Designing a nanobody against the fibronectin type-III domain of human E3 ubiquitin-protein ligase TRIM9

Target sequence: VPATPILQLEECCTHNNSATLSWKQPPLSTVPADGYILELDDGNGGQFREVYVGKETMCTVDGLHFNSTYNARVKAFNKTGVSPYSKTLVLQTSEV

Starting nanobody (each chain is numbered sequentially): EVQLVESGGGLVQPGGSLRLSCAASGFTKDISFMGWFRQAPGQEREFVALILIRTGGTDYSDSARGRFTISRDNAKNTVYLQMNSLKPEDTGVYFCAAVLRTSDSDAAGYFYWGQGTQVTVSS

Predicted structure:
Amino acid sequence: VPATPILQLEECCTHNNSATLSWKQPPLSTVPADGYILELDDGNGGQFREVYVGKETMCTVDGLHFNSTYNARVKAFNKTGVSPYSKTLVLQTSEV
Amino acid sequence: EVQLVESGGGLVQPGGSLRLSCAASGFTKDISFMGWFRQAPGQEREFVALILIRTGGTDYSDSARGRFTISRDNAKNTVYLQMNSLKPEDTGVYFCAAVLRTSDSDAAGYFYWGQGTQVTVSS
């Protein structure tokens, strides 16, 4: 399976109704991923939902509530399977 | 028991089309995503396409994008791969794959695989 990606928040590009998240494989990984699946919950401890699938390593998620907390996680896949999820990242949208 | 059964392979001329099917049965948990990989002789198995079963989101390899379309019929637990504009380079065994949804976020997931269906594109 691919190595578990490392998920980060791009705070410079995160606003009151959107968040920009990026991820990468760990530094010593030599096994390429065929793609990634990014998930976000709705901020109320509910179900995670898939908000991105593809080969890119960055995604801006729009339509978020301002001044709200969200949890995000990401996993990678390739021909051998699917990685565990990244450490859950907690993000906060701004108020104004 | 858990089974993935592919069908629809065959011999086709360059520029032709084929539609592959993969029916899933015997799963006790919901499937997270299904997809297709292919393997030419002497090559490693490579990603072709995947579809998220719950949302319908799709991803394609660079070689498949624009020519292949993956779709789903959740009532039948079946996914399809419509392959258009086939090239000799698309020749290989096409394997259906599935990954179950898991409650254990710390665990790796493994594919369940079908037996494969042969696609041959030759002039």

All structures and binding outcomes here are computed predictions, not measurements.

Round 1. What does Leu100Gly/Tyr110Leu, in the binder's CDR3, do to the starting design? Result: It underperforms in silico, so the start remains the parent. Leu100 has no steady target contact and Tyr110 rests against target Val1, but the mutant cannot be placed reliably. Glycine may loosen the loop, although neither mutation is tested alone.

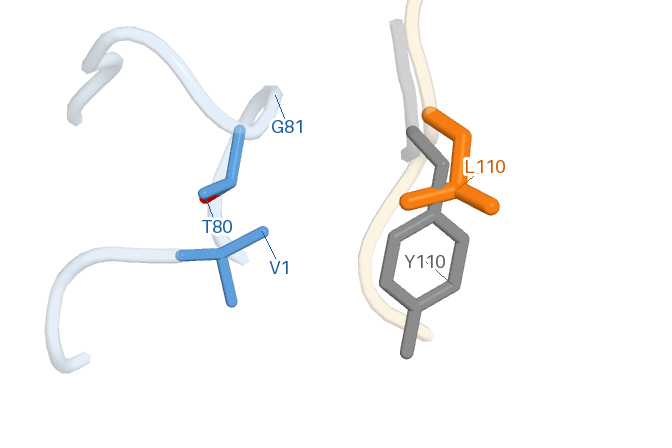
Tyr110Leu beside target Val1, Thr80 and Gly81, with the old side chain gray, the new one orange and target residues blue. Each close-up shows one of several predicted models, with close polar atoms joined by dashes; some don't hold up in repeat predictions, and the text doesn't count them.

Round 2. How does Asp106Tyr, also in CDR3, fare? Result: It ties with the parent in silico and is dropped. Both side chains only graze target Pro84, so the added ring apparently finds little surface to cover.

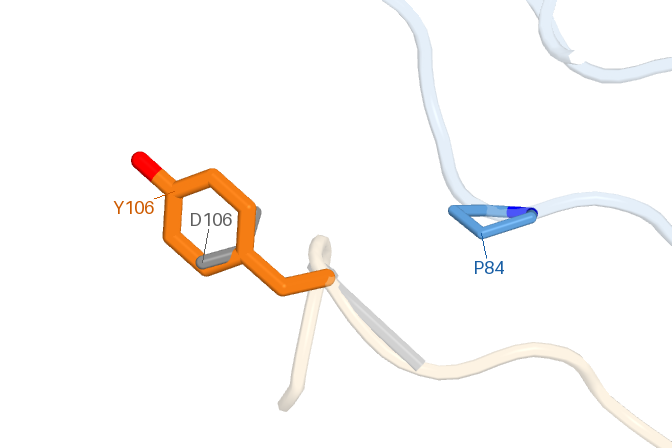
Asp106Tyr beside target Pro84.

Round 3. What follows from Ser105Glu in CDR3? Result: The mutant underperforms in silico and is discarded. Ser105 lies against target Tyr85, and their backbones are hydrogen-bonded. With glutamate, no dependable pose emerges, perhaps because a long, charged side chain fits poorly where the chains meet so closely.

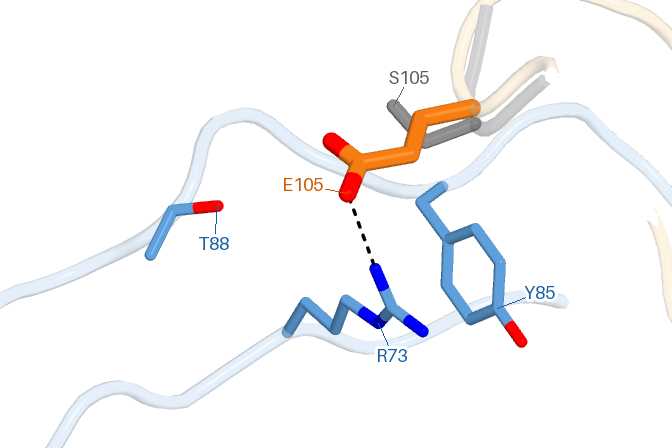
Ser105Glu near target Arg73, Tyr85 and Thr88.

Round 4. What about Ser105Pro at the same position? Result: It outperforms the parent in silico and replaces it. Proline keeps the packing and backbone hydrogen bond with target Tyr85, while binder Ala108 loses contact with target Pro84. The contacts alone do not explain the gain, but proline's ring may hold the loop in a suitable shape.

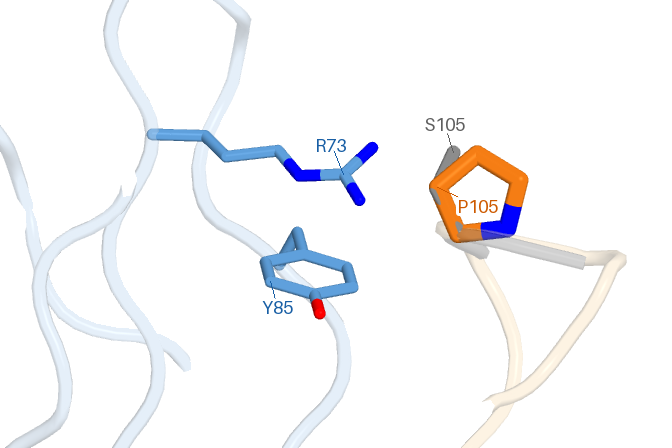
Ser105Pro near target Arg73 and Tyr85.

Round 5. How does Phe111Trp in CDR3 compare? Result: In silico it outperforms, becoming the new parent. Phe111 sits against target Lys79, Thr80 and Gly81, whereas Trp111 hydrogen-bonds to the backbone of target Asn78. Tryptophan's ring NH, which phenylalanine lacks, probably helps anchor it to this target loop.

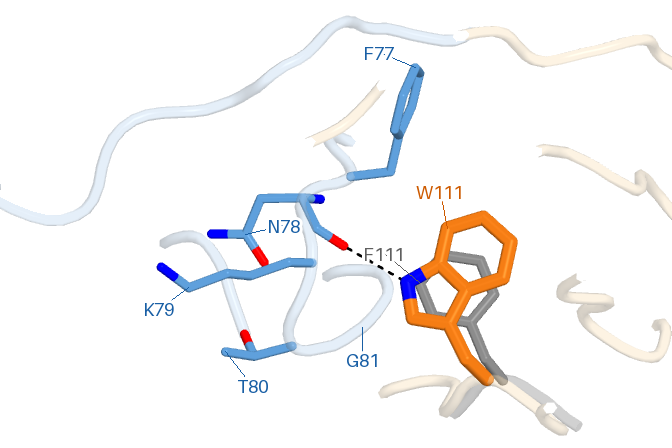
Phe111Trp beside the target stretch from Phe77 to Gly81.

Round 6. What happens with Gly57Arg/Tyr110Gly, in CDR2 and CDR3? Result: Performance in silico is about level, and the parent stays. Gly57 only brushes target Val53, while Arg57 lies against target Val51 and hydrogen-bonds to the backbones of target Glu50 and Val51. Gly110 gives up target Val1, and binder Ala108 shifts from Val1 to target Pro84. Gains and losses may cancel, or both may matter little.

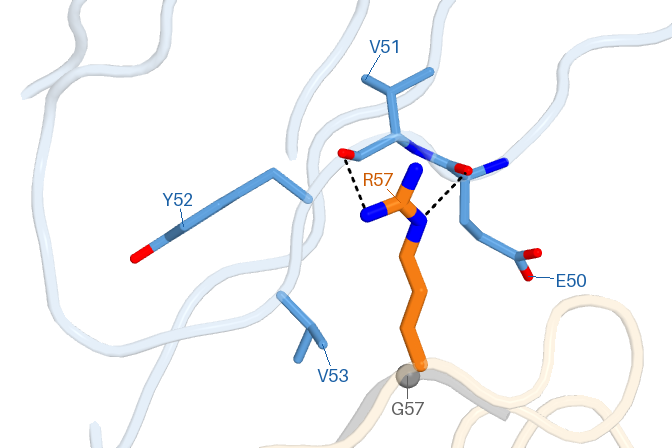
Gly57Arg beside target Glu50, Val51, Tyr52 and Val53.

Round 7. What is the effect of Ala108Ser/Trp111Asn in CDR3? Result: The pair underperforms by a wide margin in silico and is dropped. In the parent, Ala108 touches target Val1 and Trp111 bonds to the backbone of target Asn78; the mutant has no reliable pose. Losing the large aromatic ring is a plausible cause, though Ser108 may contribute.

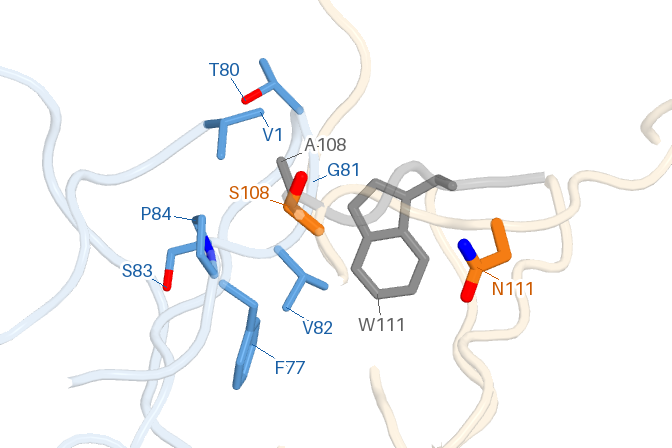
Ala108Ser/Trp111Asn near target Val1, Phe77 and Thr80 through Pro84.

Round 8. Where does Gly57Asn in CDR2 leave the design? Result: It roughly matches the parent in silico and is not kept. Glycine skims target Val53, and asparagine skims both Val51 and Val53, seemingly too lightly to matter.

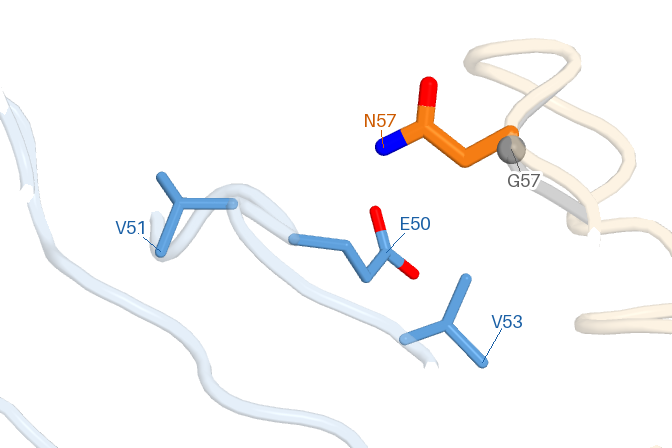
Gly57Asn near target Glu50, Val51 and Val53.

Round 9. How does the design respond to Tyr110Ile in CDR3? Result: It underperforms in silico, so the parent stands. Ile110 finds no steady partner, and both it and binder Ala108 lose touch with target Val1. That is an incomplete explanation, since round 6 gives up the same contacts at no net cost.

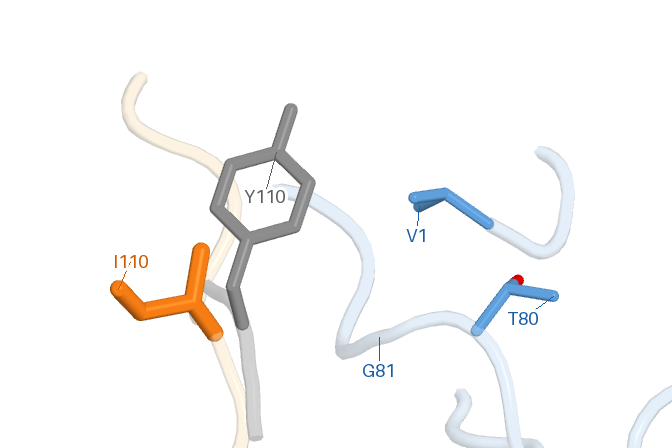
Tyr110Ile near target Val1, Thr80 and Gly81.

Round 10. What comes of Ser32Glu/Tyr110Glu, in CDR1 and CDR3? Result: This pair outperforms in silico and is carried forward. Ser32 hardly reaches target Glu50, whereas Glu32 forms a salt bridge with target Lys75, despite the like charges of target Glu39 and Glu50 nearby. Glu110 lets go of target Val1, and binder Ala108 regains target Pro84. The salt bridge is a reasonable explanation, but the two mutations cannot be separated.

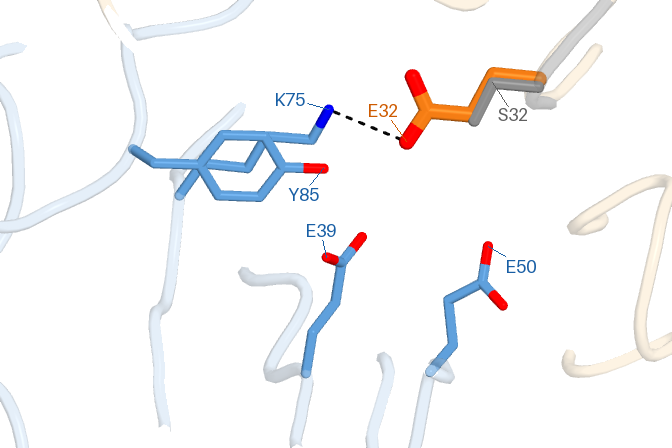
Ser32Glu among target Glu39, Glu50, Lys75 and Tyr85.

Round 11. How does Glu32Ser/Pro105Glu, in CDR1 and CDR3, perform? Result: It underperforms heavily in silico and is discarded. The mutations remove the salt bridge to target Lys75 and the proline against target Tyr85, leaving no trustworthy pose. Round 3 suggests that Glu105 is harmful by itself, and the reversion may add to the damage.

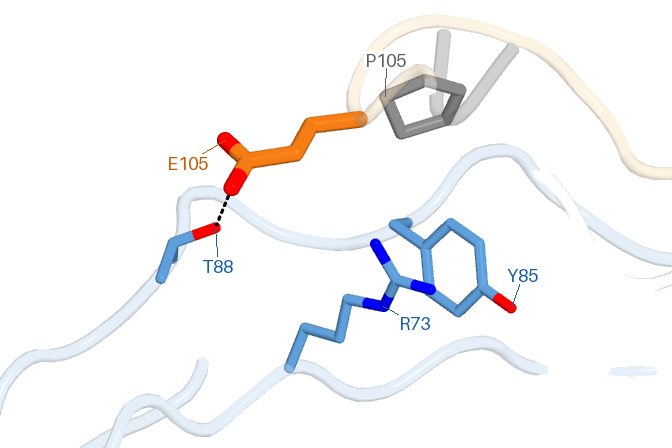
Pro105Glu near target Arg73, Tyr85 and Thr88.

Round 12. What does Gly57Leu/Gly109Gln, in CDR2 and CDR3, do? Result: Outperforming in silico, it becomes the parent. Where Gly57 only grazes target Val53, Leu57 covers target Glu50, Val51 and Tyr52. Gln109 keeps glycine's backbone hydrogen bond with target Val82, adds packing there and hydrogen-bonds to target Lys75. Binder Trp111 also gains contact with target Phe77. Either new side chain, or both, may help by filling space that glycine leaves empty.

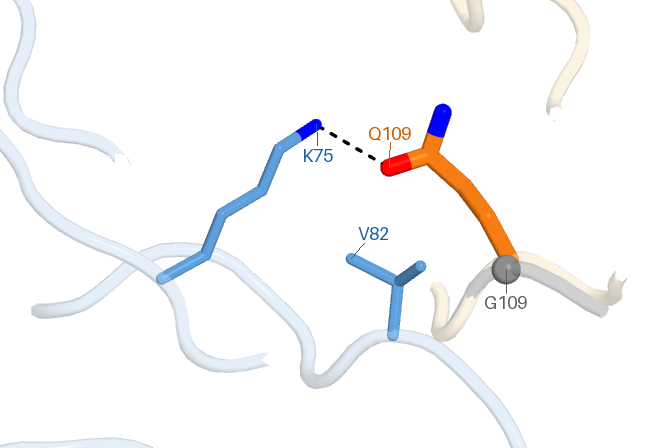
Gly109Gln beside target Lys75 and Val82.

Round 13. What follows from Leu52Asp/Arg101Phe, in CDR2 and CDR3? Result: The mutant greatly underperforms in silico, and the parent stays. Leu52 nestles against target Ile37, Glu50 and Val53, and Arg101 forms a salt bridge with the same Glu50. The mutant cannot be positioned with confidence. Aspartate probably suits this hydrophobic patch and its acidic neighbor poorly, although its effect is not isolated.

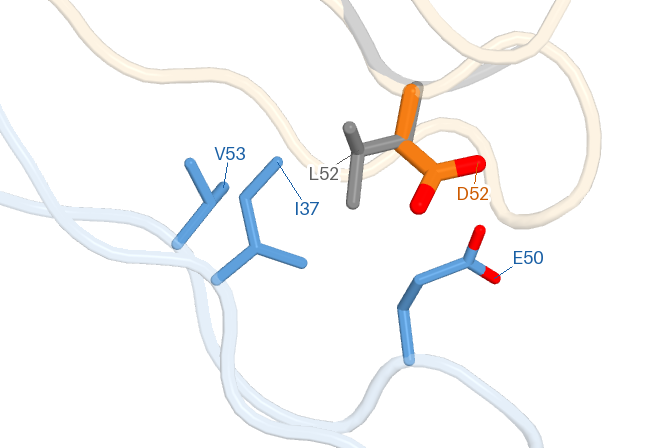
Leu52Asp, overlaid on the parent's pose, with target Ile37, Glu50 and Val53.

Round 14. How does Thr55Ser in CDR2 compare? Result: It comes out about even in silico and is not adopted. Serine keeps threonine's packing against target Glu50 and adds a hydrogen bond to it, while binder Trp111 picks up target Lys79. The new bond may do little more than replace one to water.

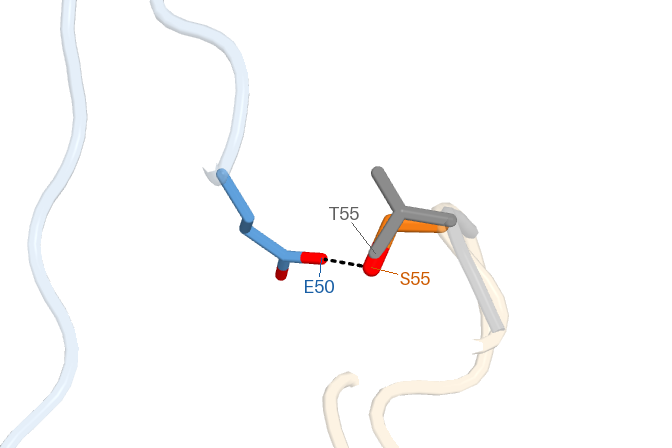
Thr55Ser beside target Glu50.

Round 15. What happens with Glu32Ser/Leu50Tyr, in CDR1 and CDR2? Result: In silico the pair underperforms sharply and is dropped. The parent's Glu32 pairs with target Lys75 and its Leu50 leans on target Phe77, while the mutant lacks a credible pose. Tyrosine may crowd the site, the lost salt bridge may matter, or both.

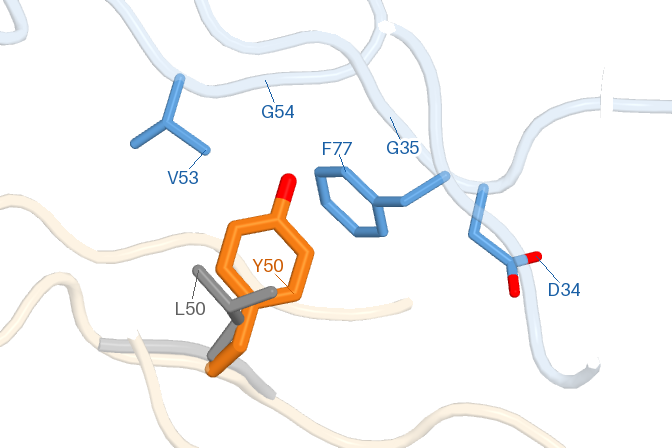
Leu50Tyr among target Asp34, Gly35, Val53, Gly54 and Phe77.

Round 16. What is the effect of Thr58Val/Arg101Glu, in CDR2 and CDR3? Result: The mutant is on a par with the parent in silico and is not kept. Threonine and valine both just brush target Val53. Glu101 loses the salt bridge to target Glu50 and finds no other steady contact. That bridge therefore seems dispensable, which points toward Leu52Asp as the larger problem in round 13.

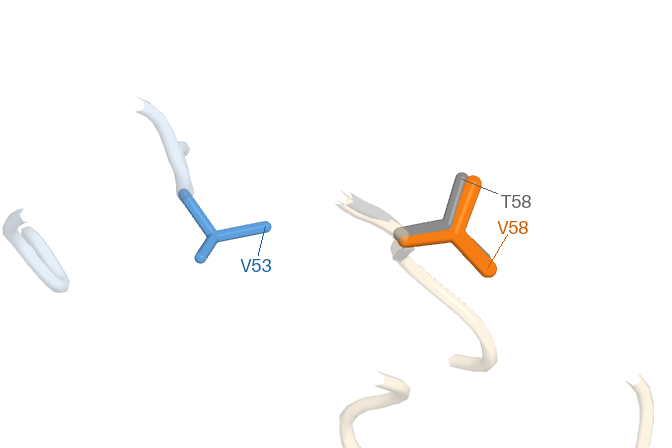
Thr58Val beside target Val53.

The best design comes from round 12 and carries Ser32Glu/Gly57Leu/Ser105Pro/Gly109Gln/Tyr110Glu/Phe111Trp. It far outperforms the start in silico, and its interface is predicted with confidence.

Final sequence: EVQLVESGGGLVQPGGSLRLSCAASGFTKDIEFMGWFRQAPGQEREFVALILIRTGLTDYSDSARGRFTISRDNAKNTVYLQMNSLKPEDTGVYFCAAVLRTSDPDAAQEWYWGQGTQVTVSS

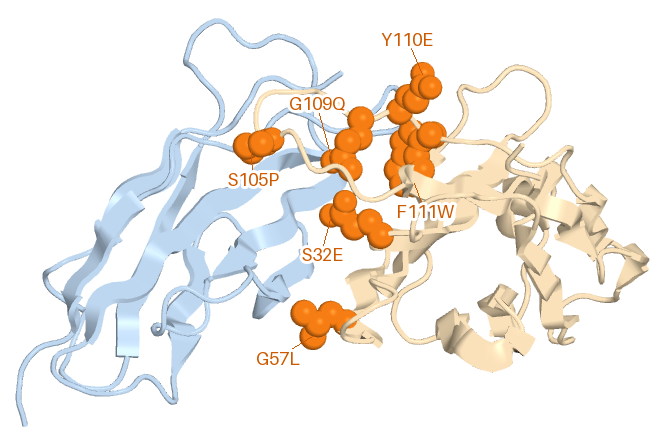
The final complex, with the target pale blue, the binder pale orange and side chains that differ from the start as orange spheres.

Against this target, the predictions favor a CDR3 that hydrogen-bonds to the backbone of the target loop from Asn78 to Tyr85. The clearest preferences, each tested alone, are rigid proline at binder position 105 and tryptophan, an aromatic hydrogen-bond donor, at 111. Paired mutations support glutamate at 32 and glutamine at 109, both facing target Lys75, and leucine at 57 along the target strand. Binder position 110 need not stay aromatic, at least alongside Glu32.

The predictions also favor keeping binder Leu50 and Leu52 against the hydrophobic surface of target Phe77, Ile37 and Val53. Binder Phe33, Phe37, Phe47, Asp59 and Val99 add packing and Glu44 pairs with target Lys79, though none of these is varied. The changes tried at binder positions 55, 58 and 106 bring no gain. They argue against glutamate at 105 and isoleucine at 110 when read with the other rounds, and paired mutations suggest, less certainly, avoiding aspartate at 52, bulky tyrosine at 50 and small, polar asparagine at 111.